The target is a chloramphenicol acetyltransferase from Desulfovibrionaceae: MKTLDLHDWPRKSLYDYFRTLPSPHFSLTADVDVTALITKAKPRGIAPFSAVLYAVMRAANRIPEFRQRLDGPDVVEFDTVHPAPTVPIDGDRFAFCYFDYADRWPDFDHACARAIETGKQQTELKDDAAHRLDLVFTTCLPWLHFTSMHHPVQGPDDSFPRVAWGKFTEQNGRWTMPVNLQVHHALADGLHAGRFYQYMQETLDGFE

The starting binder is a nanobody, numbered sequentially rather than by an antibody scheme: EVQLVESGGGLVQAGGSLRLSCVASGITLDDGDGAWYRQPPGNERDWVATIWYELTIYADSVKGRFTVSRDNAKNTLYLQMNSLEPEDTATYYCWDNDYRIWGQGTLVTVSS

In silico complex, binder last:
Amino acid sequence: MKTLDLHDWPRKSLYDYFRTLPSPHFSLTADVDVTALITKAKPRGIAPFSAVLYAVMRAANRIPEFRQRLDGPDVVEFDTVHPAPTVPIDGDRFAFCYFDYADRWPDFDHACARAIETGKQQTELKDDAAHRLDLVFTTCLPWLHFTSMHHPVQGPDDSFPRVAWGKFTEQNGRWTMPVNLQVHHALADGLHAGRFYQYMQETLDGFE
Amino acid sequence: EVQLVESGGGLVQAGGSLRLSCVASGITLDDGDGAWYRQPPGNERDWVATIWYELTIYADSVKGRFTVSRDNAKNTLYLQMNSLEPEDTATYYCWDNDYRIWGQGTLVTVSS
Repeated sequence: MKTLDLHDWPRKSLYDYFRTLPSPHFSLTADVDVTALITKAKPRGIAPFSAVLYAVMRAANRIPEFRQRLDGPDVVEFDTVHPAPTVPIDGDRFAFCYFDYADRWPDFDHACARAIETGKQQTELKDDAAHRLDLVFTTCLPWLHFTSMHHPVQGPDDSFPRVAWGKFTEQNGRWTMPVNLQVHHALADGLHAGRFYQYMQETLDGFE
Repeated sequence: EVQLVESGGGLVQAGGSLRLSCVASGITLDDGDGAWYRQPPGNERDWVATIWYELTIYADSVKGRFTVSRDNAKNTLYLQMNSLEPEDTATYYCWDNDYRIWGQGTLVTVSS
């Protein structure tokens, strides 16, 4: 983790502007192609949840702006950011899963499976990650091919990237899912959002 | 103890139907990633079908003939096999990808 020097930061004027807004977040939703995931990777036993989460987290870790966080008056940048997906639990509730990002797919897949298993055993939300800044929050809405959404935030200084993906749908042999990205505009722009979708697509296409 | 137990296999004539069941104990299948695999005699284990939430996908060789489903109240995964062919002869295994466990298998023999 490092603290950025804001004095010479090229974004300083944009950063100052967006820090004055009461709702400085922007949200994008676009379809992502999962044809290779469904038709090539799944026959080899690759889990859709783990694969999509891996694509999200690999993309987020390749984008420095998505590893940056507001920390009071400072901006910090982490070397690695880690997944915090929600999982369903008893009683139509959900719990957070927290686990360490791994760059290699097999290691990520193993960690994800263990985190899901542990998370499904929760009876209440645990607070052991409550003060971490190095998380990316994710959710899966497998019932709906949504066209837009907004994530709740804790306030204008909440700088966590948030990602959601929805229902896989097939049309003419092509499988797609909606992916929503919500980020703090003081730290990131549309260019970084565009890179996120590009990097996700590269990872999802790389499952053989 | 966590286990998956398959049942419903047996001998059937070509063109016939069977319904396989996989009952889970010690875990909840719910909306998790469940699958069926099969191992023909003398061959490797092959993927057959997957279910995850409402998503169902099938190997090309069984598409249109087999249907995977789940009954959460019974904690049971199903494989409905219609229009069976001799090439469908195999031991069928249930797989839970969330817990990374296999069932013991149930033998299906399709006579010509």

At the site, the binder's CDR2 meets a hydrophobic patch that includes target Phe49, Pro142, Trp143, Phe168 and Trp175. CDR1 and the framework meet a helix around target Lys42 and Pro43, while CDR3 faces target Asp109, Glu117 and Lys120. All structures and outcomes here are computed, not measured.

The first variant is p.Tyr53Trp+p.Leu55Ile, in CDR2. Tyr53 rests against target Pro142 and Trp143, and Leu55 against target Phe168 and Trp175. The predicted effect on binding, judged against the start, is a reduction. No reliable placement emerges, so contacts cannot explain the loss.

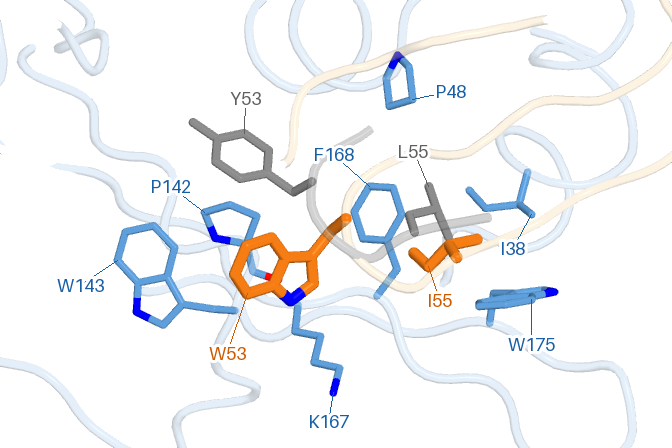
Close-up of p.Tyr53Trp+p.Leu55Ile near target Trp143 and Phe168, with old side chains gray, new ones orange and target residues blue. Only one of the repeated predictions is pictured each time, with dashes for its possible hydrogen bonds; some don't hold up in repeat predictions, and the text doesn't count them.

In CDR3, p.Asp98Trp replaces an aspartate salt-bridged to target Lys120. The variant's predicted affinity decreases. The indole lies against target Phe49, Ile116 and Lys120, but that packing apparently does not repay the cost of swapping a small charged group for a bulky ring.

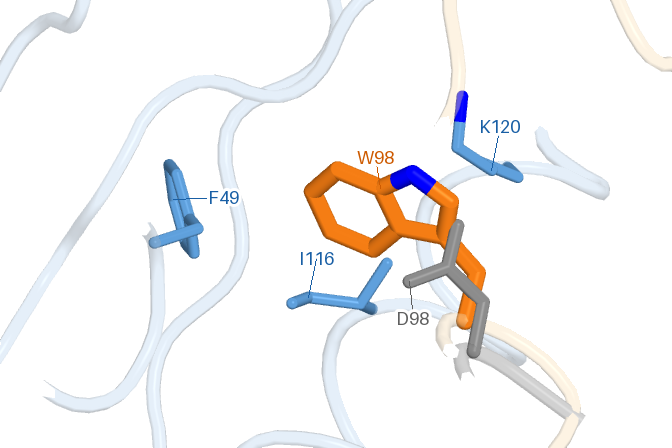
The p.Asp98Trp mutation beside target Phe49, Ile116 and Lys120.

With p.Thr50Ser+p.Tyr53Lys, CDR2 changes where Thr50 touches target Lys42 and Tyr53 touches target Pro142 and Trp143. Against the start, it loses heavily on predicted affinity. Its binding geometry is uncertain, though lysine is plausibly a poor substitute for a ring lying against other rings.

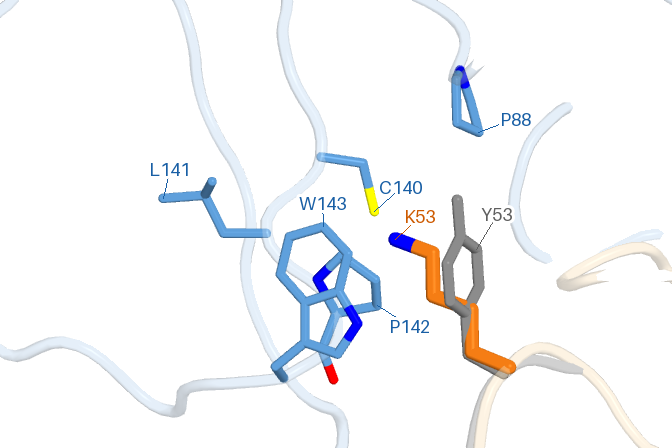
The p.Tyr53Lys mutation, overlaid on the earlier pose near target Pro142 and Trp143.

In CDR3, p.Arg100Asn removes an arginine that pairs with target Asp109 and contacts target Ala113. When it is introduced, the modelled complex is far weaker. There is no trustworthy pose, but short, neutral asparagine presumably cannot replace the salt bridge.

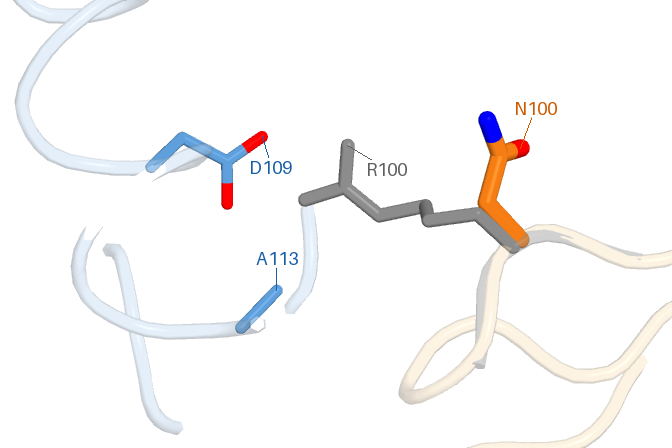
The p.Arg100Asn mutation, overlaid on the earlier pose near target Asp109 and Ala113.

Next is p.Trp52Phe+p.Asn97Phe. CDR2's Trp52 sits among target Pro48, Phe49, Cys140 and Phe168, while CDR3's Asn97 grazes target Gly45 and Ala47. The predicted effect on binding is a large reduction, without a settled pose. A smaller ring at 52 may underfill the patch, although either mutation could be responsible.

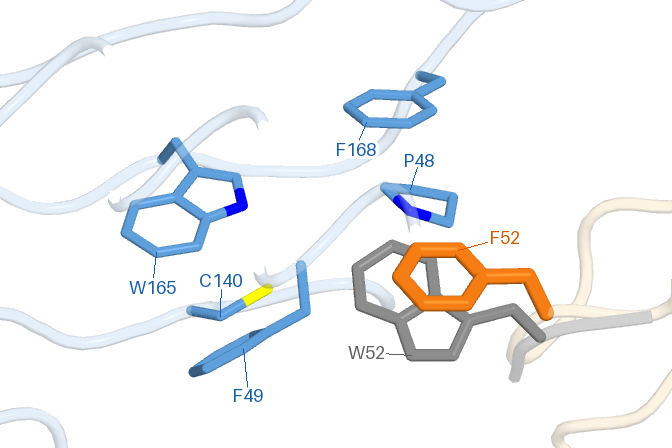
The p.Trp52Phe mutation, overlaid on the earlier pose near target Phe49, Cys140 and Phe168.

The p.Asn97Tyr+p.Tyr99Asn variant alters the same light contact at 97, along with Tyr99, which lies against target Glu117. Its predicted affinity falls sharply. The binder cannot be placed reliably, so the structure does not say which mutation costs more.

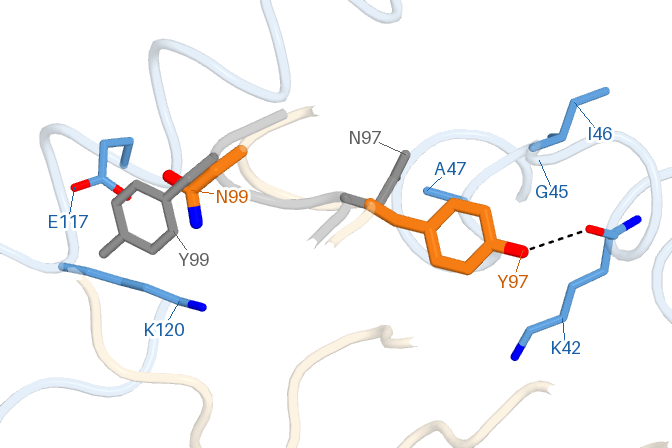
The p.Asn97Tyr+p.Tyr99Asn pair near target Gly45, Ala47 and Glu117.

In p.Thr50Ser+p.Leu55Ser, serines replace the threonine on target Lys42 and the leucine on target Phe168 and Trp175. Against the start, this variant wins on predicted affinity and becomes the best design so far. Ser50 only brushes target Lys42, Ser55 only brushes target Phe168, and the binder shifts. Its framework Tyr37 gains a hydrogen bond to the backbone of target Pro43, and its Asn97 settles onto target Ala47. Binder Trp52 trades target Pro48 and Cys140 for Lys42, and binder Asp98 loses its salt bridge. The smaller side chains may allow better seating, but neither can be credited alone.

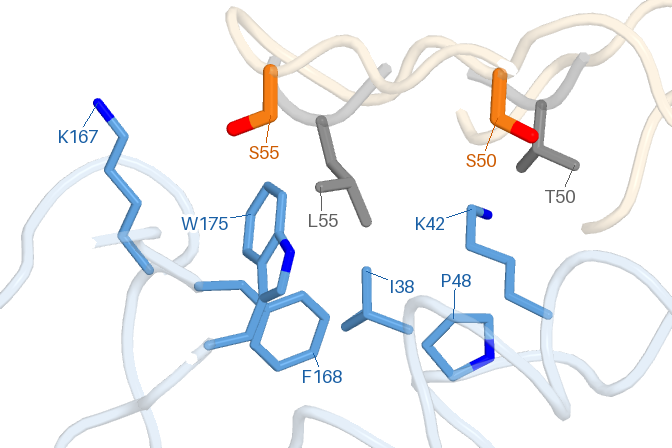
The p.Thr50Ser+p.Leu55Ser pair near target Lys42, Phe168 and Trp175.

On that background, p.Ser50Met+p.Tyr53Leu changes the serine beside target Lys42 and the ring on target Pro142 and Trp143. The modelled complex is much weaker, and its arrangement is unresolved. Crowding at 50 and lost aromatic packing at 53 are both plausible causes.

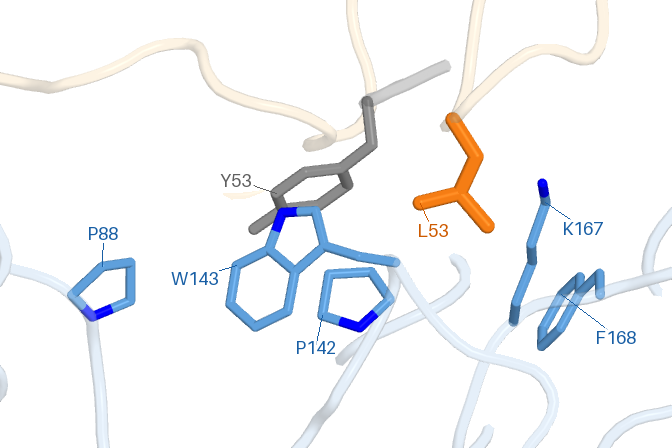
The p.Tyr53Leu mutation near target Pro142 and Trp143.

The single mutation p.Ser50Ile changes only the serine skimming target Lys42. Judged against the best design so far, the predicted effect is a large reduction in binding. No dependable pose results, but a branched hydrocarbon may fit poorly against this helix.

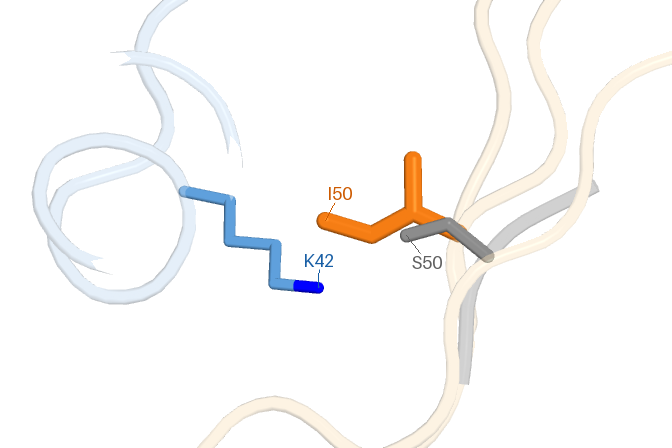
The p.Ser50Ile mutation beside target Lys42.

With p.Trp52Leu, the binder gives up the indole now touching target Lys42 and Phe168. Predicted affinity drops steeply. The new contacts are uncertain, though leucine probably cannot supply the same broad, flat surface.

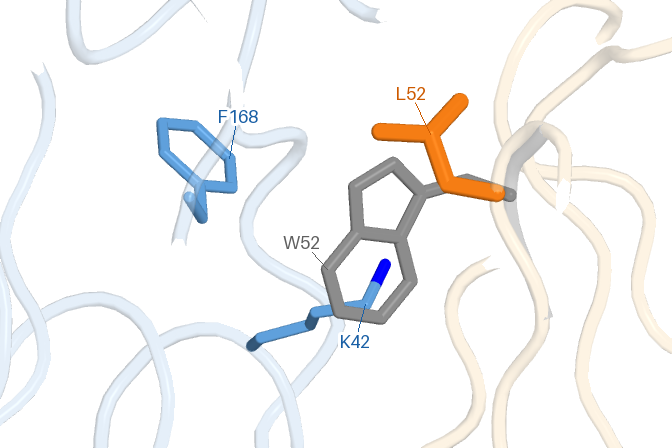
The p.Trp52Leu mutation, overlaid on the earlier pose near target Lys42 and Phe168.

The p.Arg100Tyr variant puts a ring where arginine meets target Asp109 and Ala113. It loses badly on predicted affinity and has no well-defined pose. Since both asparagine and tyrosine lose here, the positive charge probably matters more than bulk.

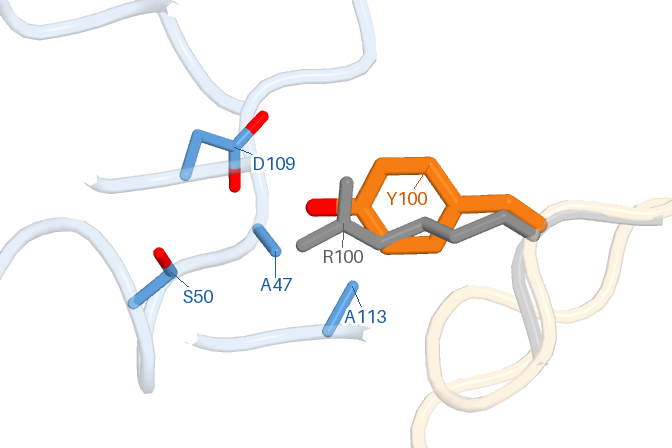
The p.Arg100Tyr mutation, overlaid on the earlier pose near target Asp109 and Ala113.

Next, p.Asn97Tyr alone replaces the asparagine resting on target Ala47. When it is introduced, the modelled complex is far tighter, and the mutation is carried forward. Tyr97 hydrogen-bonds to the backbone of target Lys42 and lies across target Lys42, Gly45, Ile46 and Ala47. Tyrosine seems to suit this helix end because it offers both a flat face for the loop and a polar partner for exposed backbone.

Elsewhere, binder Tyr37 leans on target Pro43, binder Trp52 leaves target Lys42 and regains Cys140, and binder Asp30 approaches the like-charged target Asp90. The earlier loss with Tyr97 may therefore reflect p.Tyr99Asn, the different CDR2 background, or both.

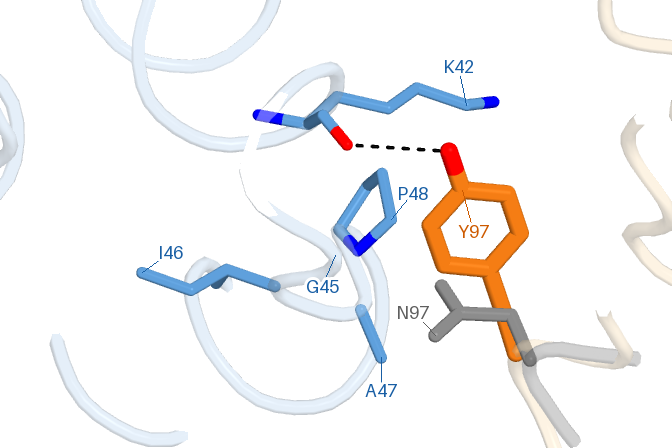
The p.Asn97Tyr mutation beside target Lys42, Gly45, Ile46 and Ala47.

In p.Gly34Met+p.Asp98Thr, CDR1's Gly34 has no consistent target contact, while Asp98 is by now paired with target Lys120 again. The predicted effect on binding is an improvement, and both mutations are kept. Thr98 rests against that lysine, Met34 makes no lasting target contact, and binder Trp95 loses touch with target Gly45. These contacts do not explain the gain or assign it to either mutation.

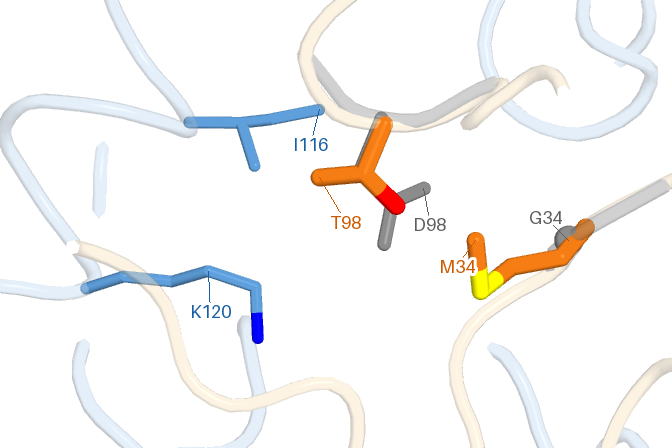
The p.Gly34Met+p.Asp98Thr pair, shown with target Ile116 and Lys120.

The p.Ser50Pro variant again replaces the serine at the edge of target Lys42. Its predicted affinity decreases greatly. Proline makes fuller contact with the lysine, but binder Trp52 loses target Cys140. A rigid residue lacking a backbone NH may disturb the strand that positions the tryptophan.

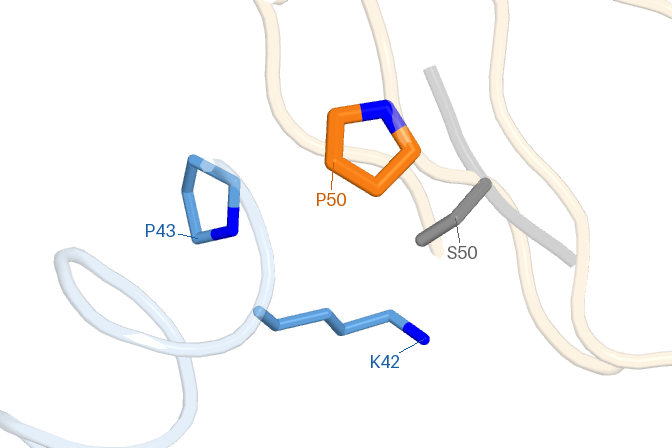
The p.Ser50Pro mutation beside target Lys42 and Pro43.

With p.Ser50Leu+p.Ile57Asp, that serine changes along with a CDR2 isoleucine now lying on target Trp175. Against the best design so far, it loses heavily on predicted affinity, with no credible placement. Bulk at 50 or a carboxylate against the hydrophobic patch could each be costly.

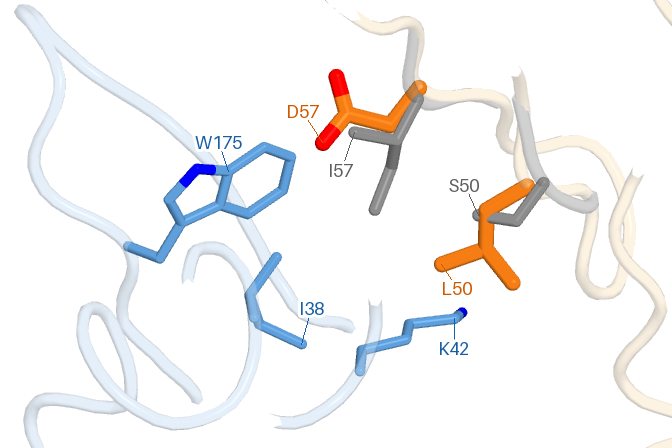
The p.Ser50Leu+p.Ile57Asp pair, overlaid on the earlier pose near target Ile38, Lys42 and Trp175.

The p.Ser50Val+p.Ser55Glu variant changes Ser50, grazing target Lys42, and Ser55, now grazing target Pro142 and Lys167. The modelled complex is far weaker. Val50 presses on target Lys42 and Pro43, while Glu55 only skims target Lys167 and Trp175 without forming a salt bridge. Binder Trp52 exchanges target Cys140, Pro142 and Phe168 for Lys42 and Trp175, and that displacement may underlie the loss.

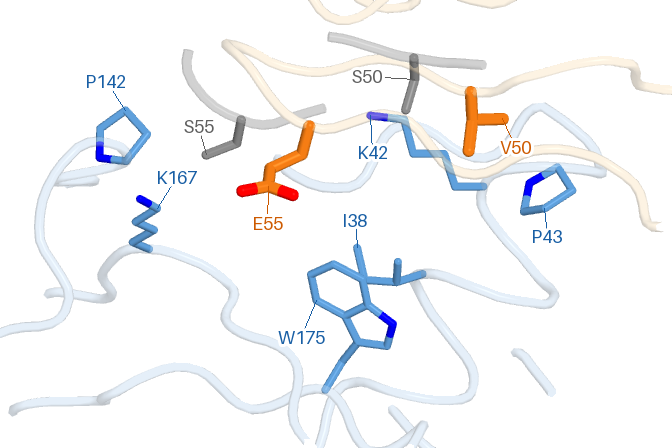
The p.Ser50Val+p.Ser55Glu pair near target Lys42, Pro43, Lys167 and Trp175.

In p.Tyr53Pro+p.Tyr97His, the binder replaces the tyrosine on target Pro142 and Trp143 and the one spanning target Lys42 and Gly45 to Ala47. The predicted effect is a large reduction in binding. Pro53 hardly reaches target Pro142. His97 hydrogen-bonds to the backbone of target Gly45 but covers only that residue and Ala47. Binder Tyr37 also loses contacts with target Lys42 and Pro43, and binder Trp52 swaps target Cys140 for Lys42. Both smaller rings probably leave useful surface uncovered.

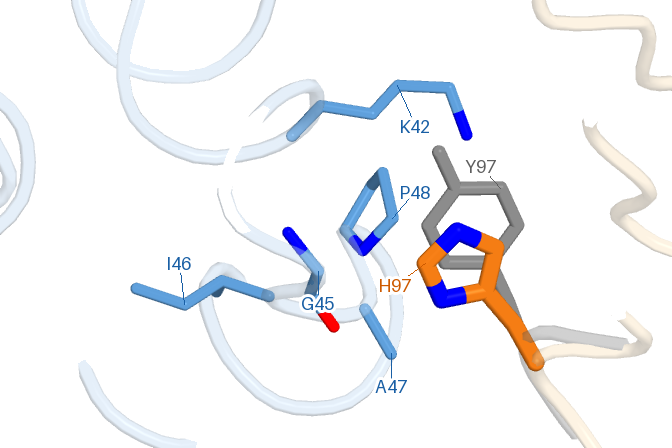
The p.Tyr97His mutation beside target Lys42, Gly45 and Ala47.

The best design overall carries p.Gly34Met+p.Thr50Ser+p.Leu55Ser+p.Asn97Tyr+p.Asp98Thr, has a confidently modelled interface, and is predicted to bind far better than the start: EVQLVESGGGLVQAGGSLRLSCVASGITLDDGDMAWYRQPPGNERDWVASIWYESTIYADSVKGRFTVSRDNAKNTLYLQMNSLEPEDTATYYCWDYTYRIWGQGTLVTVSS

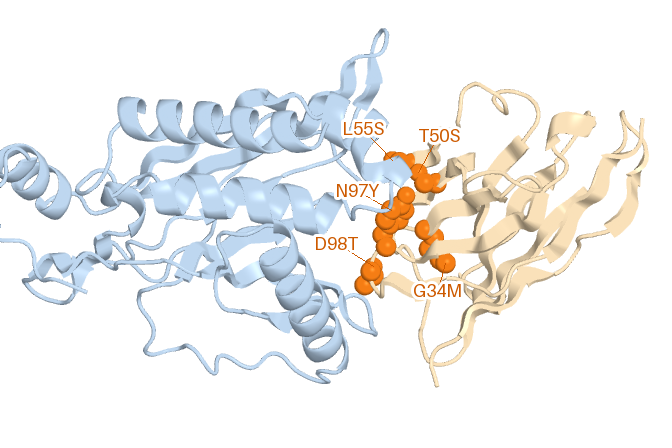
The whole final complex, with the target pale blue, the binder pale orange and the mutated side chains as orange spheres.

For this target, the predictions favor large aromatics at binder positions 52 and 97: tryptophan on target Phe49, Cys140, Pro142 and Phe168, and tyrosine over the helix end and loop following target Lys42. They also favor arginine at 100, opposite target Asp109. Binder Tyr53, Ile57 and Tyr99 look worth keeping, though each is changed only alongside another mutation. Binder Asp33, Tyr37 and Trp47 hold the target's Lys42 and Pro43 region through a salt bridge, backbone hydrogen bonds and packing, but are never varied.

Around these anchors, the predictions favor small polar side chains, with serine at 50 and 55 and threonine at 98 (accompanied by Met34), all of which arrive in paired mutations. They disfavor hydrophobic residues or proline at 50, tryptophan at 98, smaller replacements for the aromatic anchors, and losing the positive charge at 100.